User: A lone histidine, set in a loop among strands, marks the site I'm asking about on a bacterial MqsA family antitoxin from a type II toxin-antitoxin system.

The target is: MKCAICHNGYTKAGKTSIILERGQATVIIKHIPANICENCGEEYVSSEVNLEILQRAENAFSRGIMLELLDFAA

The starting antibody Fv is: VH: QITLKESGPTLVKPTQTLTLTCTFSGFSLTSIELELSWIRQPPGKALEWLASIDVGNGQTYNPSLKSRLTVTKDTSKNQVVLTMTNMDPVDTATYYCARDDLRGFDYWGQGTLVTVSS VL: DIQMTQSPSSLSTSVGDRVTITCRASQDIIIFVAWYQQKPGKAPKLLIYDADSLESGVASRFSGSGSGTDFTFTISSLQPEDVATYFCQQDNTLILTFGQGTKLEIK

A model of the two together, with the target as the first chain:
Amino acid sequence: MKCAICHNGYTKAGKTSIILERGQATVIIKHIPANICENCGEEYVSSEVNLEILQRAENAFSRGIMLELLDFAA
Amino acid sequence: QITLKESGPTLVKPTQTLTLTCTFSGFSLTSIELELSWIRQPPGKALEWLASIDVGNGQTYNPSLKSRLTVTKDTSKNQVVLTMTNMDPVDTATYYCARDDLRGFDYWGQGTLVTVSS
Amino acid sequence: DIQMTQSPSSLSTSVGDRVTITCRASQDIIIFVAWYQQKPGKAPKLLIYDADSLESGVASRFSGSGSGTDFTFTISSLQPEDVATYFCQQDNTLILTFGQGTKLEIK
């Protein structure tokens, strides 16, 4: 798809990572499917994937774990 | 100039614990997409990934070796440390420190040969 | 774990020849394969990432292709300095795995 930020590049399939913190707790989610602009590097995550990120993060935070590493692709 | 350098003993005896230090410069672990990894290669054999660590202290281990491995970091010293317990002659290999940016290992140390022998 | 199977295990050919090495993943890895060159006594060097993207500073005679489970690495015209072992690596999961390598020699 054409990049909505730079208006000059197109996106390519790729992956990204996120680190989320709540108080003393940290959740790291890796290998998230994303489309990456070849020109400016802007990352685009679908609404479905973003919802899953939030659900996995909330689950980890509610269990009271200080540090959790999640593989989105698993 | 991005550099990585492995340091530690080159000879250990069976059952001993190996501790290797990777000292890196020219970058910092400031982005979650960056990982420091340990990879080994027995003489004349394939590469084997051992462990990785990121800025958030996320640690990943090769499942076949997980009970023997610990990776830690000291951000103030730009160091990552690998500990491998109960060494055996089959663990004789060159041990590499390498940087992973989600695309592949773009920078490697020169490697250090560790020999496990009585 | 995702197993990466390379073919052939060794290859002997002439300067100027086209070289093709293949890598098969035990499961779908989309495009997330990297290719490395390793010369004796040296650390591996990244050549190709994400199946077909050339790493900065790498000669244009090197290329990659494929998706899913089947991947190909090509040297369009072999040069003397390309004598090395080449291997693939999947980067689809956090458990990283390498192919066994292909030893490339000149006749």

How should I read the changes to it?

Reply: The structures are computed rather than measured, so every effect on binding is a prediction too. Numbering runs sequentially along each chain, not by an antibody scheme. Each round is compared with the parent sequence, the best design so far.

User: Could heavy-chain D54Y boost binding?

Reply: No, it is predicted to reduce binding. Neither the starting design nor this CDR-H2 variant can be placed reliably on the target, so contacts offer no explanation. The aspartate stays.

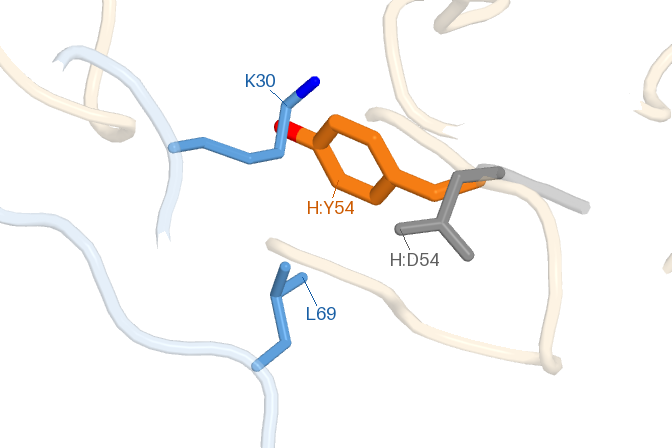
Heavy-chain D54Y near target K30 and L69, with the old binder laid onto the new pose, the old side chain gray, the new one orange and target residues blue. Here and below, any dashes link polar atoms that lie close in one sampled model; the description keeps to bonds found in a majority of the models.

User: Say whether light-chain F32H/N92W raises binding.

Reply: It doesn't; predicted binding falls. The binding mode remains uncertain, and the two effects cannot be separated. Both changes are dropped.

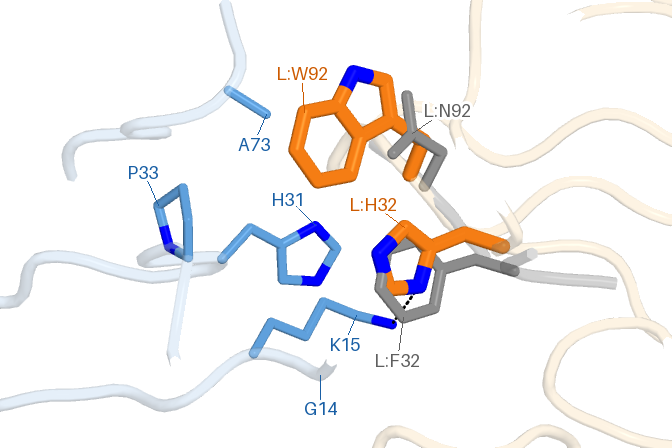
Light-chain F32H/N92W with target G14, K15, H31, P33 and A73.

User: How would binding shift with heavy-chain G56L/light-chain N92Y?

Reply: It is expected to strengthen, and the complex now has a credible structure. Heavy-chain L56 rests against target I19 and I28, while light-chain Y92 contacts target A73 and makes a backbone hydrogen bond to H31. Leucine plausibly covers a hydrophobic patch that glycine cannot, though either change could supply the gain. Both enter the parent sequence.

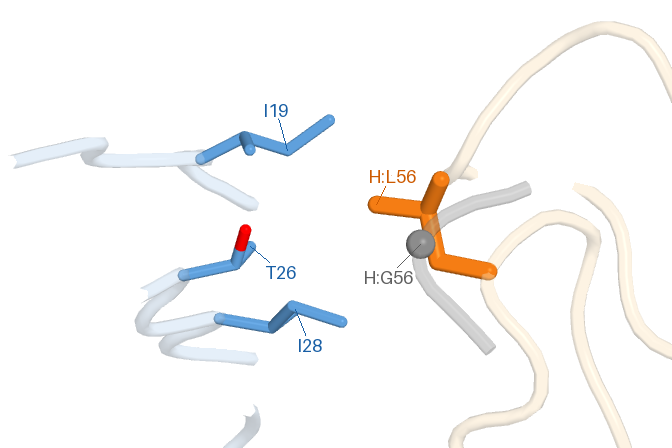
Heavy-chain G56L with target I19, T26 and I28.

User: Would light-chain I30Q make a stronger or a weaker candidate?

Reply: Much stronger, the prediction suggests, and it is carried forward. Both isoleucine and glutamine only graze target P33 from CDR-L1, so the contacts leave this large gain unexplained.

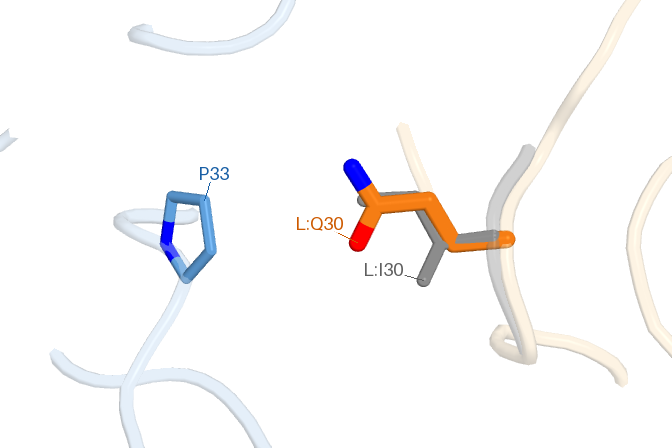
Light-chain I30Q beside target P33.

User: How does heavy-chain D54S/light-chain L96Y compare with the parent sequence in affinity?

Reply: Its predicted affinity falls far short. Heavy-chain D54 forms a salt bridge with target K30, whereas serine merely brushes K30 and L69. Light-chain Y96 lies against target H31 and hydrogen-bonds to it, where leucine hardly reaches, but light-chain T93 loses its backbone bond to that histidine.

Other contacts shift too: heavy-chain I32 trades target K30 for I18, heavy-chain E35 presses against K30, and heavy-chain L56 leaves target I19. Losing the charge pair is a plausible cost, consistent with heavy-chain D54Y, but the tyrosine may contribute. Neither change is kept.

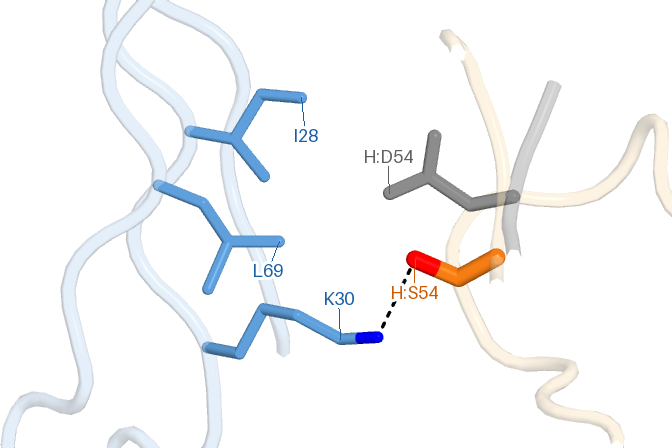
Heavy-chain D54S with target I28, K30 and L69.

User: Does heavy-chain Q59Y reduce the binder's hold?

Reply: Yes, the modelled hold is reduced, so glutamine stays. Either residue only skims target L69, and heavy-chain I32 loses contact with target S17. The ring appears to add bulk without useful packing.

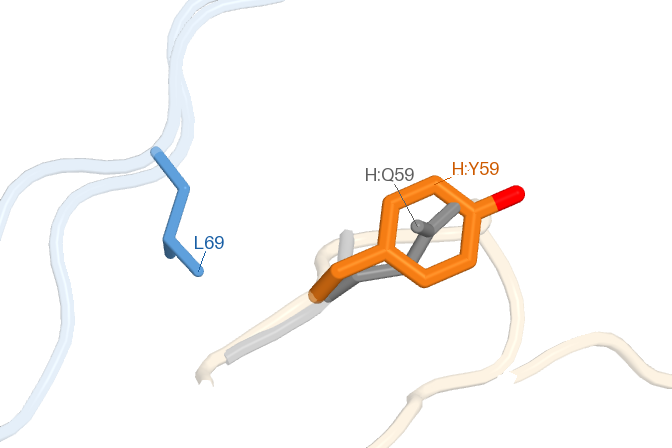
Heavy-chain Q59Y beside target L69.

User: Could heavy-chain I32L/light-chain Y92D boost binding?

Reply: No, predicted binding drops sharply, and the pair is discarded. In the parent sequence, heavy-chain I32 nestles among target S17, I19, I28 and K30, and light-chain Y92 engages target H31 and A73. The variant has no dependable placement, so it is unclear which contacts suffer.

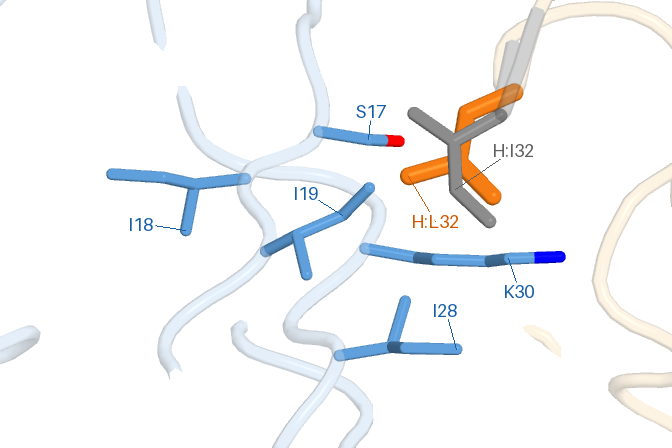
Heavy-chain I32L with target S17, I18, I19, I28 and K30.

User: Say whether heavy-chain I32L/L102I raises binding.

Reply: It doesn't; it lowers computed binding. Heavy-chain L32 keeps the same target neighbours, and heavy-chain I102 in CDR-H3 retains the packing against target K15 and T16 and the backbone bond to K15. Leucine and isoleucine branch differently, which might alter the fit, but the contacts reveal no cause. The parent sequence stands.

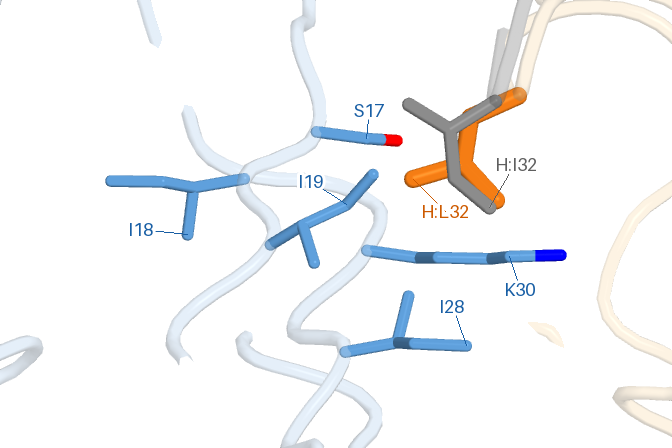
Heavy-chain I32L among target S17, I19, I28 and K30.

User: How would binding shift with heavy-chain E33R/light-chain I95N?

Reply: It is predicted to strengthen. Heavy-chain E33 puts a negative charge close to target E43, while arginine forms a salt bridge with E43 and hydrogen-bonds to the backbone of target K15. Light-chain N95 gives up a faint contact with target D71, and heavy-chain I32 leaves target K30. Turning repulsion into attraction is the likeliest explanation, although the arginine is not tested alone. Both changes join the parent sequence.

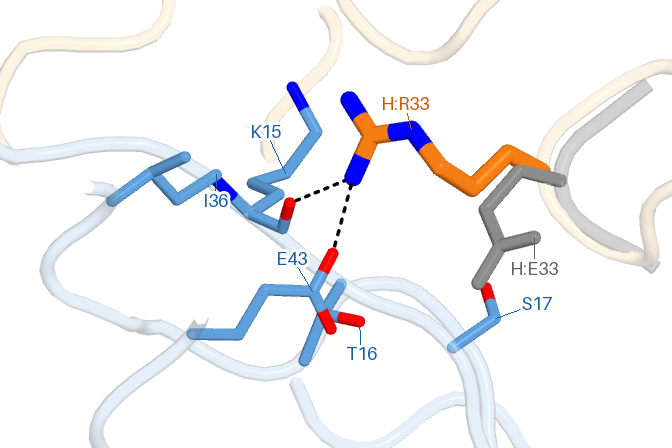
Heavy-chain E33R with target K15, T16, S17, I36 and E43.

User: Would heavy-chain L102N/light-chain L94K be stronger or weaker?

Reply: Far weaker in the prediction, with no trustworthy binding mode. Heavy-chain L102 normally covers target K15 and T16, while light-chain L94 lies against target K30, H31 and D71 and makes a backbone bond to D71. Even charged residues offer hydrocarbon surface, which polar replacements may suit less well. Both leucines stay.

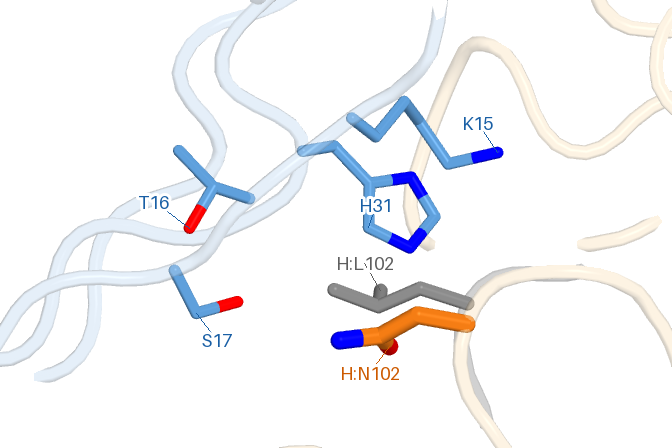
Heavy-chain L102N near target K15, T16, S17 and H31, with the variant laid onto the earlier design's pose.

User: How does heavy-chain L56P/light-chain I31L compare with the parent sequence?

Reply: It falls far short in computed affinity and is set aside. Heavy-chain P56 still meets target I19 and I28, and light-chain L31 still meets target A13, but heavy-chain I32 loses target I28. Proline's rigid backbone might disturb CDR-H2, though these contacts hardly account for so large a drop.

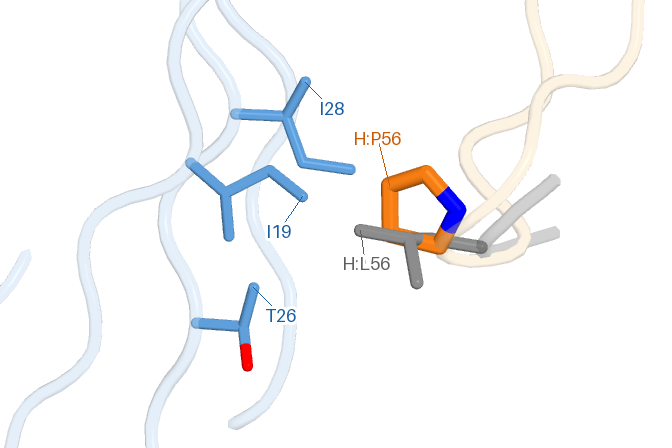
Heavy-chain L56P with target I19, T26 and I28.

User: Does heavy-chain G58Y/light-chain L94N reduce the hold?

Reply: Yes, the predicted hold is greatly reduced, and the placement becomes uncertain. Heavy-chain G58 scarcely reaches target I28 and L69, yet a tyrosine there might crowd them. Asparagine may also forfeit the packing of light-chain L94 against target K30, H31 and D71. Neither effect is isolated, and neither change is kept.

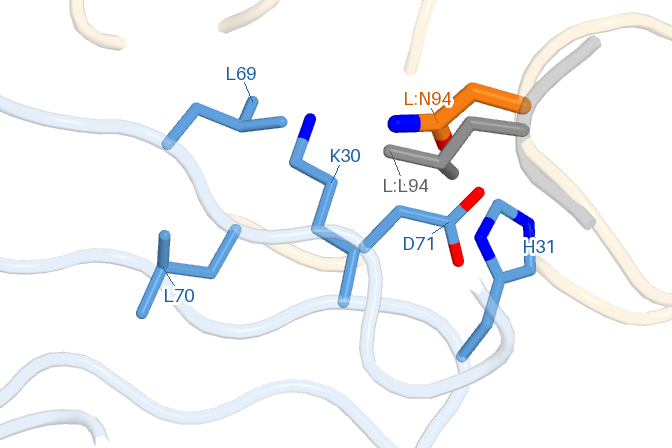
Light-chain L94N with target K30, H31, L69, L70 and D71.

User: Could heavy-chain R33W/light-chain Y92N boost binding?

Reply: No, it is expected to reduce binding greatly. Heavy-chain W33 hydrogen-bonds to target T16 and E43 and leans on E43, but lacks arginine's salt bridge and bond to K15. Light-chain N92 keeps the backbone bond to target H31 but loses A73. Light-chain T93 picks up A73 while losing its own bond to H31, and light-chain D91 loses its backbone bond to target K15. The new contacts apparently cannot compensate, so the parent sequence stands.

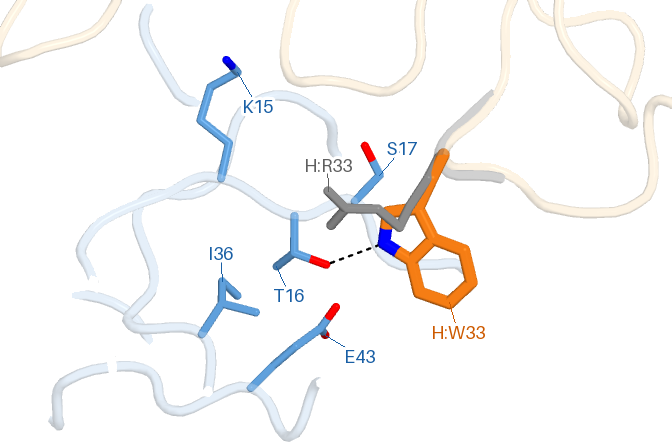
Heavy-chain R33W with target K15, T16 and E43.

User: Say whether heavy-chain E35D/L102G raises binding.

Reply: It doesn't; modelled binding declines. The shorter heavy-chain D35 still pairs with target K30. Glycine keeps the backbone bond to target K15 but has no side chain to cover K15 and T16, and heavy-chain R33 loses its bond to K15. Those losses may explain the decline, and both changes are dropped.

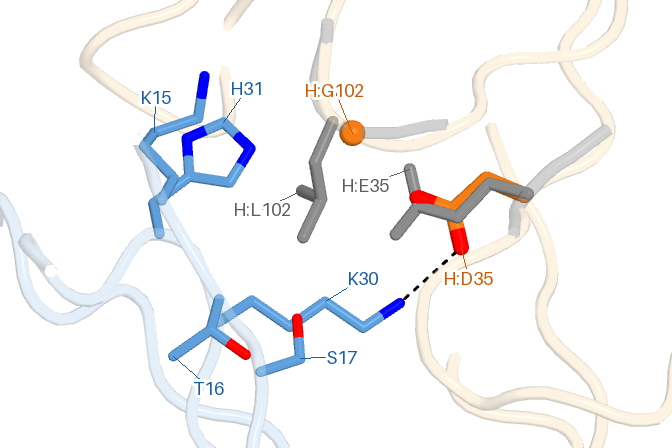
Heavy-chain E35D/L102G with target K15, T16, S17, K30 and H31.

User: How would binding shift with heavy-chain I32L/L102G?

Reply: It is predicted to weaken severely, so neither is adopted. Heavy-chain L32 retains target S17, I19 and I28 and adds K30, but heavy-chain G102 only grazes target K15, and heavy-chain R33 again loses its bond there. That repeated loss suggests heavy-chain L102 helps seat this part of the interface.

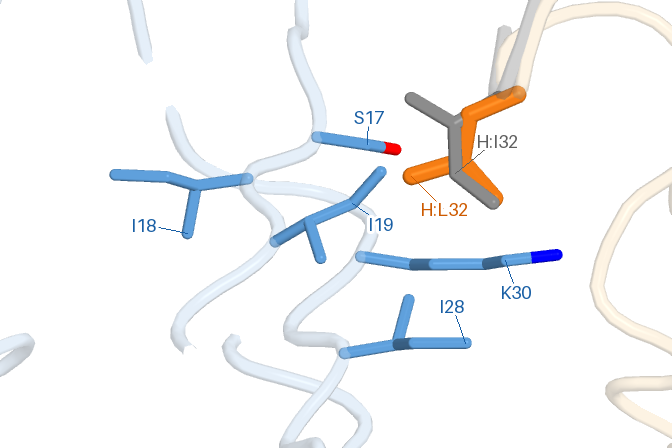
Heavy-chain I32L beside target S17, I19, I28 and K30.

User: Which design ranks highest overall?

Reply: The one carrying heavy-chain E33R/G56L and light-chain I30Q/N92Y/I95N. Its interface is modelled with confidence, and its predicted binding is far better than the starting design's.

Its sequence is: VH: QITLKESGPTLVKPTQTLTLTCTFSGFSLTSIRLELSWIRQPPGKALEWLASIDVLNGQTYNPSLKSRLTVTKDTSKNQVVLTMTNMDPVDTATYYCARDDLRGFDYWGQGTLVTVSS VL: DIQMTQSPSSLSTSVGDRVTITCRASQDIQIFVAWYQQKPGKAPKLLIYDADSLESGVASRFSGSGSGTDFTFTISSLQPEDVATYFCQQDYTLNLTFGQGTKLEIK

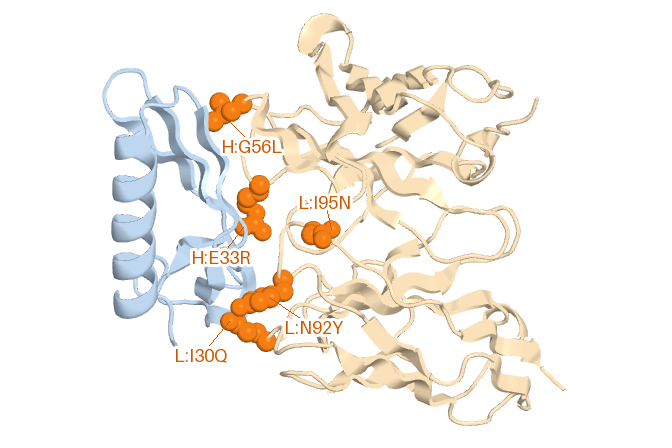
The whole final complex, with the target pale blue, the binder pale orange and side chains that differ from the start as orange spheres.

User: What does this target want from a binder?

Reply: The predictions favor complementary charges: acidic heavy-chain E35 and D54 at target K30, light-chain D91 at target K15, light-chain D52 with polar S53 at target K12, and basic heavy-chain R33 at target E43.

They also favor hydrophobic side chains along the strands, with heavy-chain I32 and L56 over target I19 and I28, heavy-chain L102 over target K15 and T16, and light-chain I31 and F32 along target A13 to K15. Light-chain D91, Y92 and T93 hold target H31 through backbone hydrogen bonds, while the aromatic Y92 and aliphatic light-chain L94 add packing. At light-chain position 30, glutamine is strongly preferred to isoleucine, for no evident structural reason.

Most changes come in pairs, so the cautions are inferences: avoid an acid facing target E43, the loss of an acid at target K30, proline at heavy-chain 56, polar replacements for light-chain L94 or heavy-chain L102, and glycine at the latter. Even swaps between leucine and isoleucine can cost predicted affinity.